The target is a DUF2004 domain-containing protein from Listeria.

Target sequence: MDNLVTKEWGEFKLDEEARVNFFQYVKWGEGEISLDIFEDVFEHLSTPEISALLDRLSWFQNEAQLVIKQAWVNEDADLLFYLECEQELLEEVEPEVIWSQEAVLDKMALSGAFLAVDQHEQVVITLDFSIGNEISDQILAVKFDADGKQLGIAHES

Starting binder sequence: MMTKEEKVEEFKKRLENLEKYYIEKVAFKIRVSQNITDEDIEEIVKKGIEEFLEKALEIYKEIFG

Structure prediction before any mutation:
Amino acid sequence: MDNLVTKEWGEFKLDEEARVNFFQYVKWGEGEISLDIFEDVFEHLSTPEISALLDRLSWFQNEAQLVIKQAWVNEDADLLFYLECEQELLEEVEPEVIWSQEAVLDKMALSGAFLAVDQHEQVVITLDFSIGNEISDQILAVKFDADGKQLGIAHES
Amino acid sequence: MMTKEEKVEEFKKRLENLEKYYIEKVAFKIRVSQNITDEDIEEIVKKGIEEFLEKALEIYKEIFG
């Protein structure tokens, strides 16, 4: 399968090592995020449909922030464990700062998004949040279906 | 025209690439699946193995057939 060329998002390159996904890095705010499209998504969505989902990325990011905030209020175990891990790392790196859970939440930013197919053969858009890979390799993932329905969160590394 | 030894080496290379592809495909499907069960994992792995074997036989036929 050759590289994927889109009008809005440009050219996605096939990952040379795994060959299961197409990827690109895009500007996001002041920084950069990765976008990945896994090959089996094309069994379910056309290139225009994929582009339309990616065009909604800002909407997904806003929804994901609401999901994270609600999970914090609800004391979600995956989120609390993620926050504990990041607090410990930040206290080691910046010991002069008081790292509350709220301070960690404020530092979390979108680091990437990807489209893949789940165990029910539905397309899932996953937004990965982190505090920066120079500090931590931990990720909090927020998952939606293609219609924008919340599927849940998971602590990943 | 490839020698027998060259065909075997080509087959090995293609199988190694095919194996890596299916390992990653199965792993990512499991990773993205929310509330996945042991039965879901078994089915994903079984399907991955079946597809791998089917493609491996196609590669065999392309090189040796």

All structures and effects described here are computed, and none has been measured in an experiment.

Problem: What does Asn35Asp + Glu51Lys do to the starting binder?

Solution: Predicted affinity is essentially unchanged. Binder position 35, in the loop between the two helices, only grazes target Gln119 as either Asn or Asp. Position 51, in the second helix, finds no lasting partner with either charge. The starting design remains the baseline.

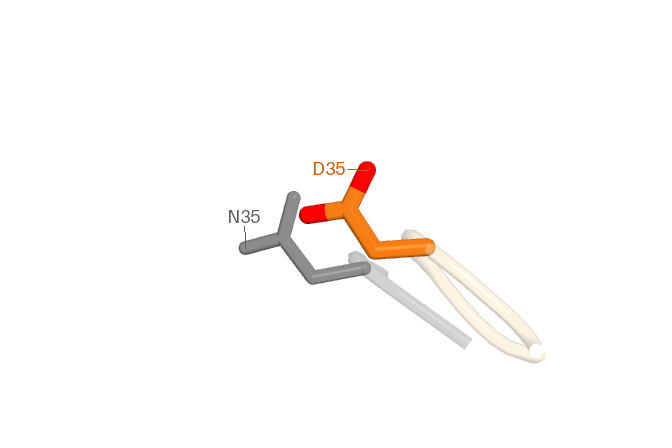
Asn35Asp, with no target residue near enough to draw; in the close-ups, old side chains are gray, new ones orange and target residues blue. Throughout, dashed lines are the polar contacts of just the one model drawn; only those that persist from model to model count as bonds in the text.

Problem: How does the binder respond to Lys20Met + Asp40Val?

Solution: Predicted affinity is lower. In the baseline, Lys20 in the first helix brushes target Glu17, and Asp40 in the second rests against target Gln119. The variant cannot be placed reliably on the target, so its contacts are unknown. Exchanging charged groups for hydrocarbon-rich ones may suit these polar neighbours poorly. Neither mutation is kept.

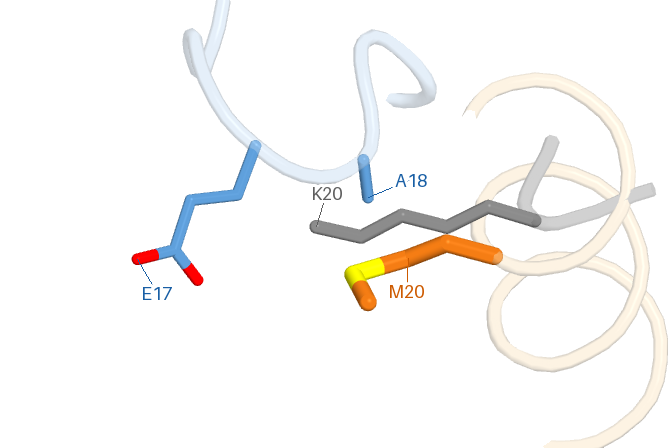
Lys20Met beside target Glu17 and Ala18.

Problem: What follows from Lys25Gln + Glu51Lys?

Solution: This pair gives higher predicted affinity. Lys25, in the first helix, only skimmed target Val20, Asp40 and Glu43, whereas neutral Gln25 lies against target Phe38 and hydrogen-bonds to the backbone of Glu39. Lys51 now forms a salt bridge with target Glu43. Since Glu51Lys brought no gain alongside Asn35Asp, Gln25 may be what lets it engage. The variant becomes the baseline.

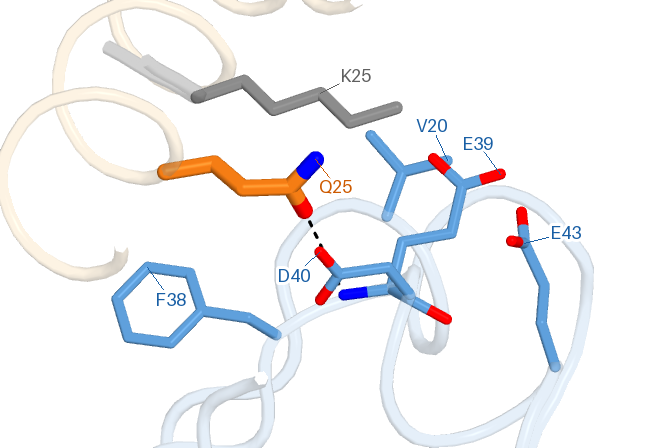
Lys25Gln with target Val20, Phe38, Glu39, Asp40 and Glu43.

Problem: What happens with Tyr21Trp + Gln25Lys, both in the binder's first helix?

Solution: Predicted affinity is lower. Tyr21 touched target Val20, Asn21, Phe38 and Glu39 and made backbone hydrogen bonds there, but bulkier Trp keeps only the Val20 contact. Lys25 gives up Phe38 for salt bridges to target Glu39 and Asp40, while binder Lys51 loses Glu43. The new ion pairs apparently do not repay these losses, and the baseline stays.

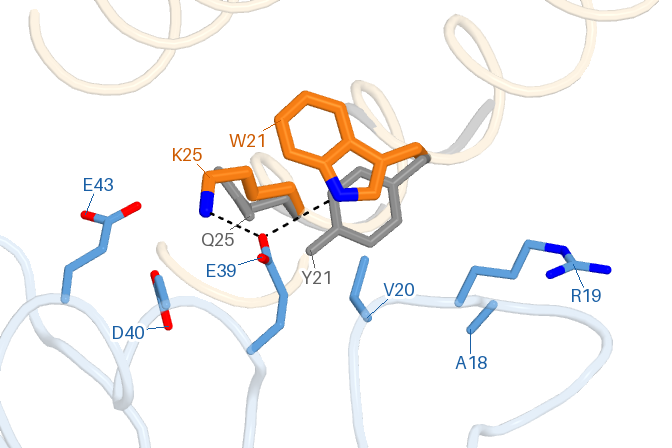
Tyr21Trp + Gln25Lys near target Val20, Glu39, Asp40 and Glu43, with the old binder laid onto the new pose.

Problem: How does Arg14Asp + Glu24Arg, also in the first helix, compare with the baseline?

Solution: The variant has higher predicted affinity. Glu24 hardly reached target Phe38, but Arg24 lays its long side chain against that ring and forms a salt bridge with target Asp36. Asp14 forfeits the salt bridge that Arg14 made with target Glu17. Arg24 is the likelier source of the gain, though it was not tested alone. Both mutations are carried forward.

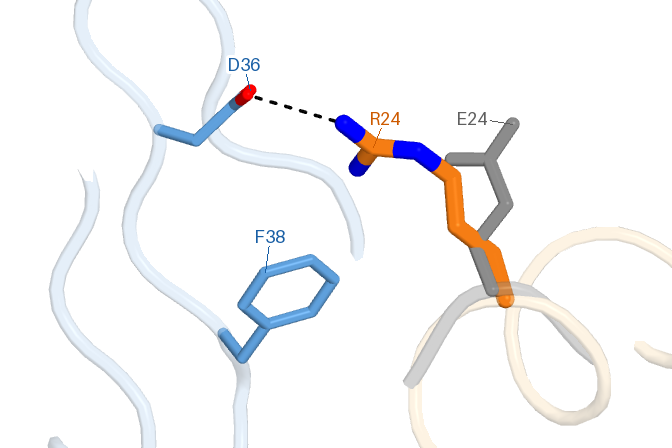
Glu24Arg with target Asp36 and Phe38.

Problem: What is the effect of Arg31Glu + Lys51Phe?

Solution: Predicted affinity is much lower, and no dependable binding pose emerges. Arg31, late in the first helix, leaned on target Phe114 and formed salt bridges with Asp128 and Glu156. A glutamate would probably be repelled by those acids, and Phe51 cannot replace the ion pair with target Glu43. The variant is dropped.

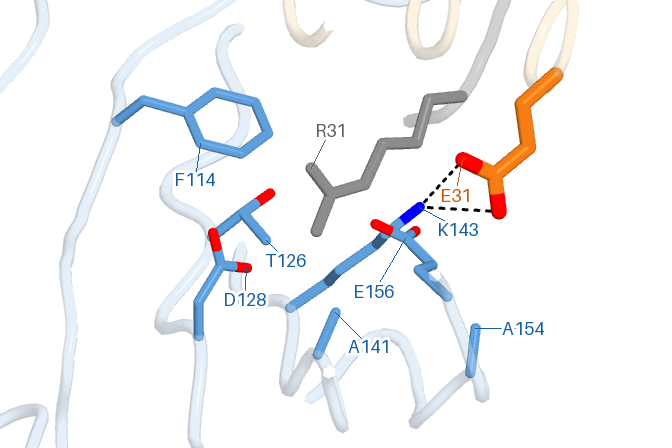
Arg31Glu among target residues including Phe114, Asp128, Lys143 and Glu156.

Problem: How does the binder fare with Lys29Trp + Arg31Tyr + Gln34Met?

Solution: Here predicted affinity is far lower, and the pose is uncertain. Lys29, in the first helix, paired with target Asp40 and lay along Val117 and Asp118. Gln34, in the loop, hydrogen-bonded to target Gln119 and the backbone of Leu151. Removing the charges at 29 and 31 plausibly costs their salt bridges, while Met lacks the amide of Gln34. The effects cannot be separated, and none of the mutations is kept.

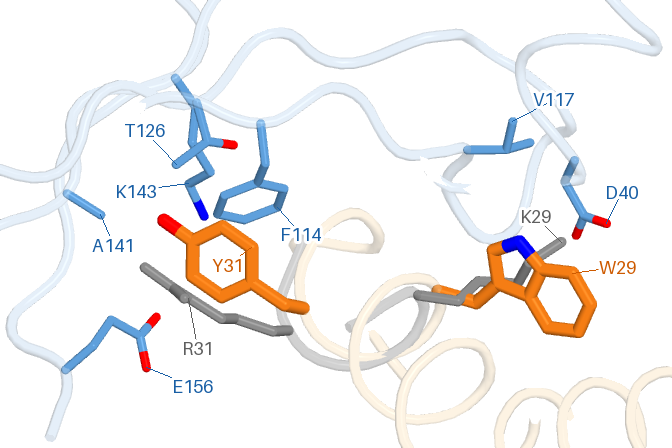
Arg31Tyr and Lys29Trp near target Asp40, Phe114, Val117 and Glu156, with the variant laid onto the earlier design's pose.

Problem: What does Phe28Leu + Arg31Tyr do?

Solution: Predicted affinity is again much lower, with no trustworthy placement. Phe28, in the first helix, touched target Phe38 and Phe114. Leu remains hydrophobic, whereas Tyr31 cannot form salt bridges with target Asp128 and Glu156. Loss of Arg31 is a common thread with the previous two variants, making it the stronger suspect. The baseline is unchanged.

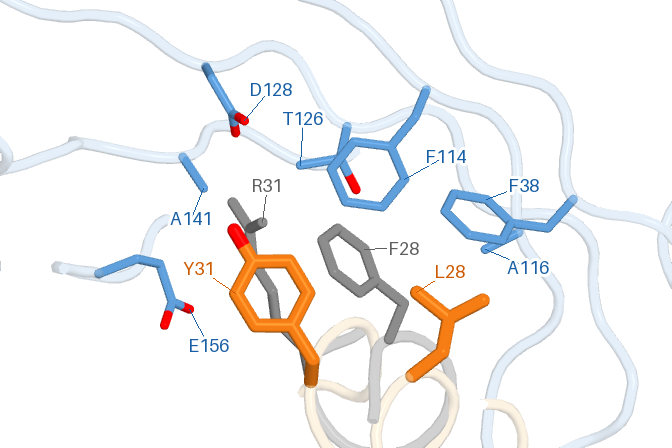
Arg31Tyr and Phe28Leu with target residues including Phe38, Phe114, Asp128 and Glu156.

Problem: What comes of Tyr21Ser + Lys29Glu?

Solution: The result is far lower predicted affinity and an unresolved pose. Tyr21 rested on target Val20 and Asn21, which a short serine may struggle to reach. Glu29 would put a negative charge where Lys29 paired with target Asp40, close to Asp118. Either change could be responsible, and both are discarded.

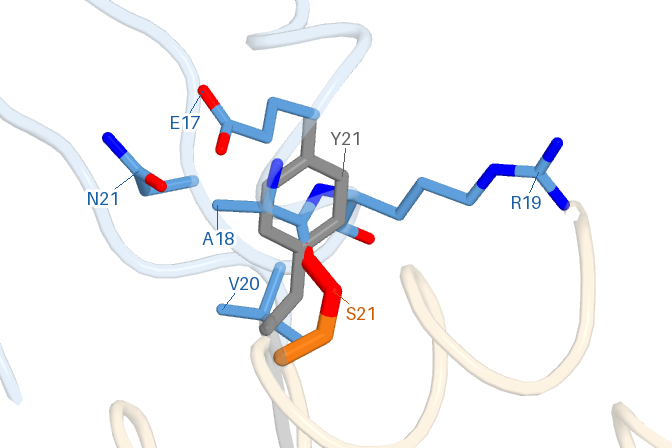
Tyr21Ser beside the target stretch from Glu17 to Asn21.

Problem: What happens on introducing Val32Leu + Ser33Tyr?

Solution: Predicted affinity is much lower, and the binder has no well-defined position. Val32, ending the first helix, nestled among target Phe114, Ala116, Asp118 and Val124. Ser33, starting the loop, hydrogen-bonded to the side chain and backbone of target Gln119. Both replacements are larger, so crowding is a reasonable guess. The baseline stands.

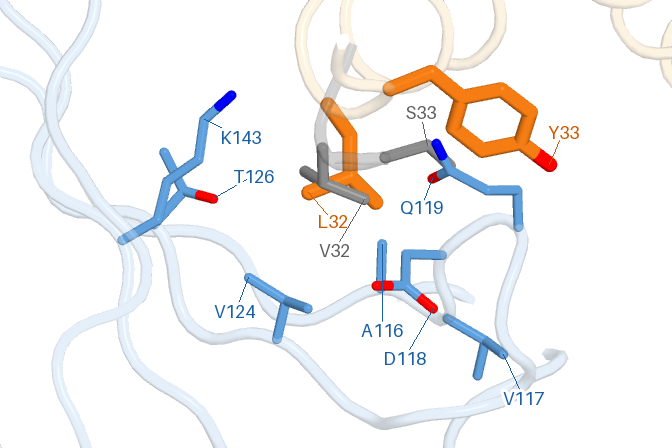
Val32Leu + Ser33Tyr near target Ala116, Asp118, Gln119 and Val124.

Problem: How does Gln25Met + Ser33Pro perform?

Solution: Its predicted affinity is far lower, and no credible pose is found. Met25 could still touch target Phe38 but lacks the amide for hydrogen bonding to the Glu39 backbone. Pro33 has neither a hydroxyl nor a backbone NH to offer target Gln119, and may distort the loop. The variant is set aside.

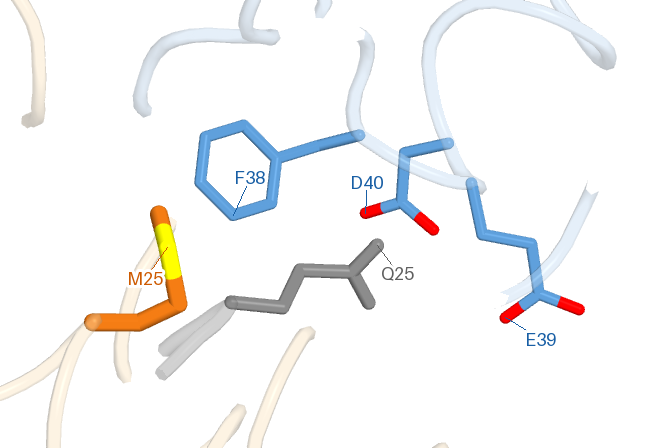
Gln25Met by target Phe38, Glu39 and Asp40, with the variant laid onto the earlier design's pose.

Problem: What is the outcome of Lys13Arg + Asn35Asp + Ile44Phe?

Solution: Predicted affinity is higher. In the second helix, Ile44 touched target Gln119, and the broader Phe44 also reaches Asp118. Position 13, in the first helix, stays clear of the target, and position 35 remains marginal. Elsewhere, binder Lys29 swaps its packing for a hydrogen bond to the target Val117 backbone, and binder Glu62 pairs with target Arg19. Phe44 may drive the gain, but all three mutations enter the baseline together.

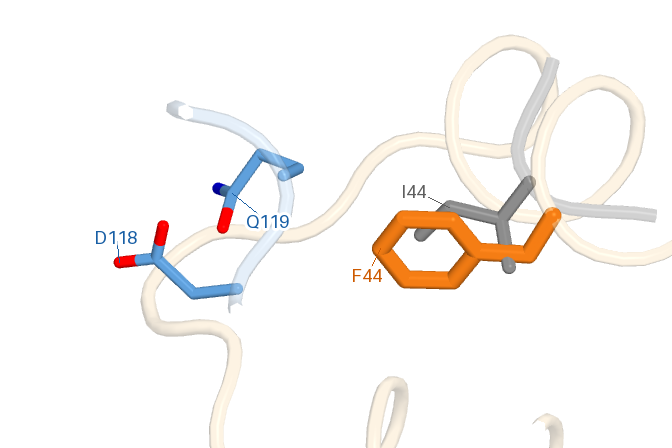
Ile44Phe with target Asp118 and Gln119.

Problem: What results from Tyr21Glu + Phe28Ala?

Solution: The variant shows higher predicted affinity. Tyr21 touched only target Val20 in this baseline; Glu21 keeps that contact and adds side-chain and backbone hydrogen bonds to target Asn21. Ala28 still meets target Phe38 and Phe114, so a ring is not required there. Binder Gln25 loses its hydrogen bond to target Glu39, but Lys51 gains a salt bridge to it. The added polar contacts may explain the improvement, and both mutations are adopted.

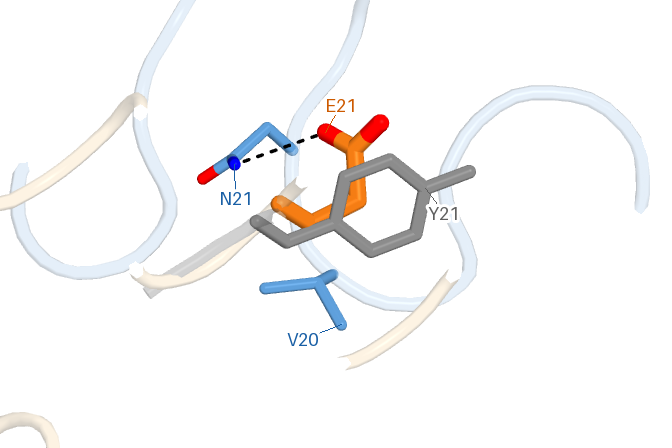
Tyr21Glu with target Val20 and Asn21.

Problem: How does Lys29Tyr + Asp35Glu + Phe44Leu compare?

Solution: Predicted affinity is much lower. Tyr29 lies against target Asp118 and Gln119 but lacks the lysine's salt bridge to target Asp40 and hydrogen bond to Val117. Smaller Leu44 loses hold of target Gln119, while Glu35 only grazes it, as Asp did. The losses at 29 and 44 are the likely causes, and the baseline is retained.

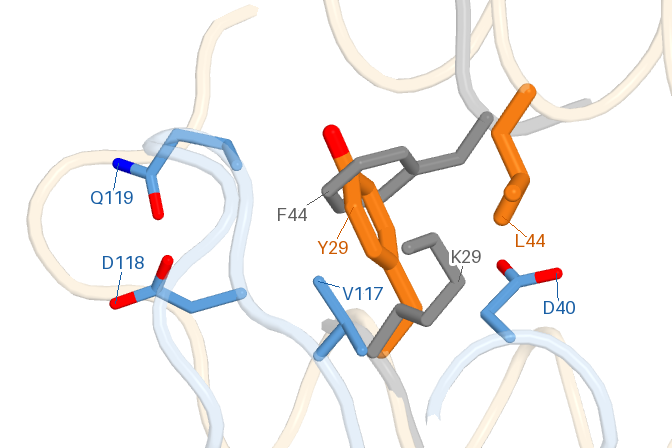
Lys29Tyr and Phe44Leu with target Asp40, Val117, Asp118 and Gln119.

Problem: What does Asp14Arg + Glu21Tyr, which restores two starting residues, do?

Solution: It leaves predicted affinity far lower. Asp14 was faintly in touch with target Arg19, and Arg14 finds no stable partner. Tyr21 contacts target Val20 and Glu39 but loses the hydrogen bonds to Asn21. Binder Tyr22 also slips off target Val20 and Glu39, and Lys29 trades target Asp40 for Glu121. These shifts suggest a less favorable seating of the first helix, so Asp14 and Glu21 stay.

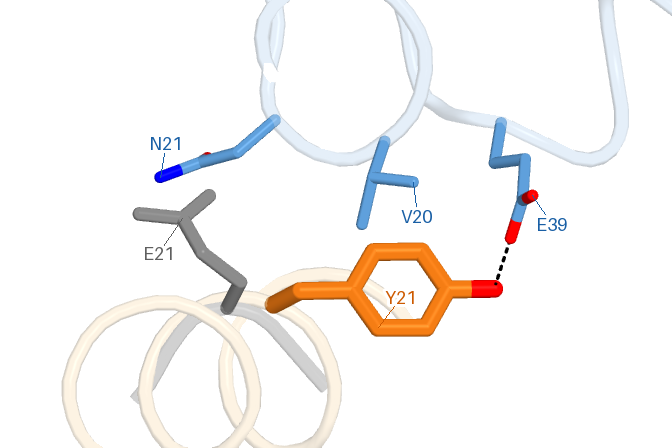
Glu21Tyr with target Val20, Asn21 and Glu39.

Problem: What is the effect of Leu15Ile + Gly48Ala?

Solution: Predicted affinity is higher. Neither position 15, in the first helix, nor 48, in the second, has a lasting target contact before or after, so direct contacts do not explain this. Alanine favors a helix more than glycine does and may steady the second helix, where binder Lys55 now touches target Val20 and pairs with Glu39. This variant becomes the baseline.

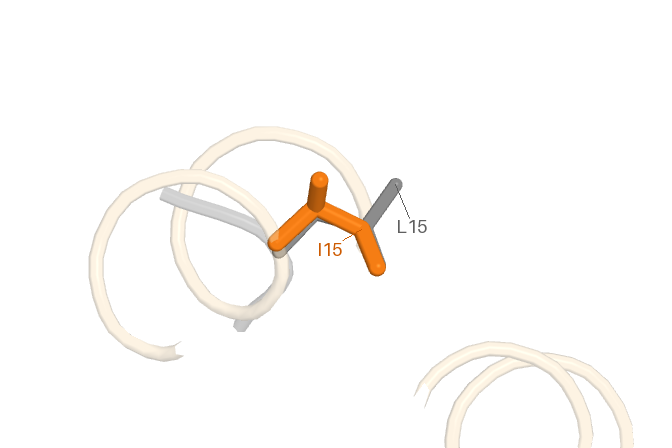
Leu15Ile, with no target residue close enough to be shown.

Problem: How does the binder respond to Tyr22Phe + Gln25Arg + Ala28Asn?

Solution: Predicted affinity is much lower, and the pose cannot be established. Tyr22, in the first helix, rested on target Val20 and Glu39 and hydrogen-bonded to the latter, which Phe cannot do without a hydroxyl. Arg25 may fit poorly against target Phe38, and Asn28 would bring a polar amide beside Phe38 and Phe114. Any of these could contribute, and the baseline is kept.

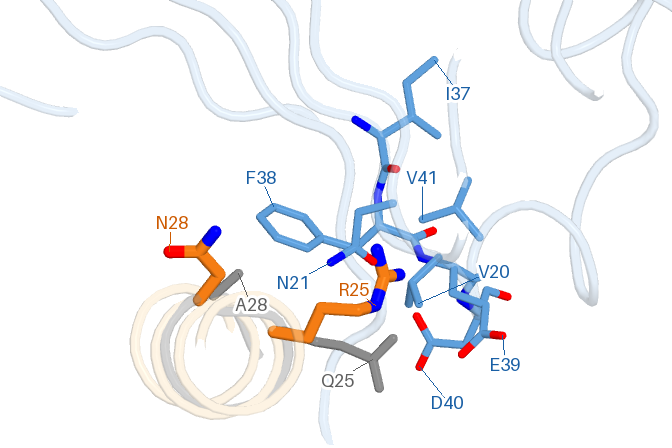
Gln25Arg and Ala28Asn near target residues including Phe38, Glu39 and Asp40, with the variant laid onto the earlier design's pose.

The best design overall is the baseline reached with Leu15Ile + Gly48Ala, which has a confidently modelled interface and far higher predicted affinity than the start.

Final binder sequence: MMTKEEKVEEFKRDIENLEKEYIRQVAAKIRVSQDITDEDIEEFVKKAIEKFLEKALEIYKEIFG

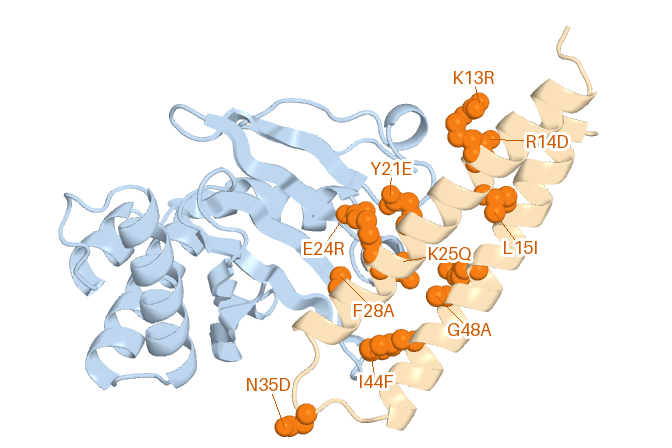
The final complex, with the target pale blue, the binder pale orange and side chains that differ from the start as orange spheres.

Against this target, the predictions favor positive charges that meet its acids: binder Arg31 at target Asp128 and Glu156, Arg24 at Asp36, Lys29 at Asp40, Lys51 at Glu43 and Lys55 at Glu39. Binder Glu62 supplies the opposite charge for target Arg19.

Around target Phe38 and Phe114, they favor neutral Gln25 and compact, nonpolar Ala28 and Val32. Binder Glu21 and Tyr22 combine contact with target Val20 with hydrogen bonds to Asn21 and Glu39, respectively. Target Gln119 is held by hydrogen bonds from binder Ser33 and Gln34, and by contact with binder Asp40 and aromatic Phe44.

The predictions argue against replacing Arg31 or Lys29 with acidic or aromatic residues, enlarging Val32, giving up Ser33, or putting a positive charge at 25. Because mutations always came in combinations, these preferences for individual positions remain inferences.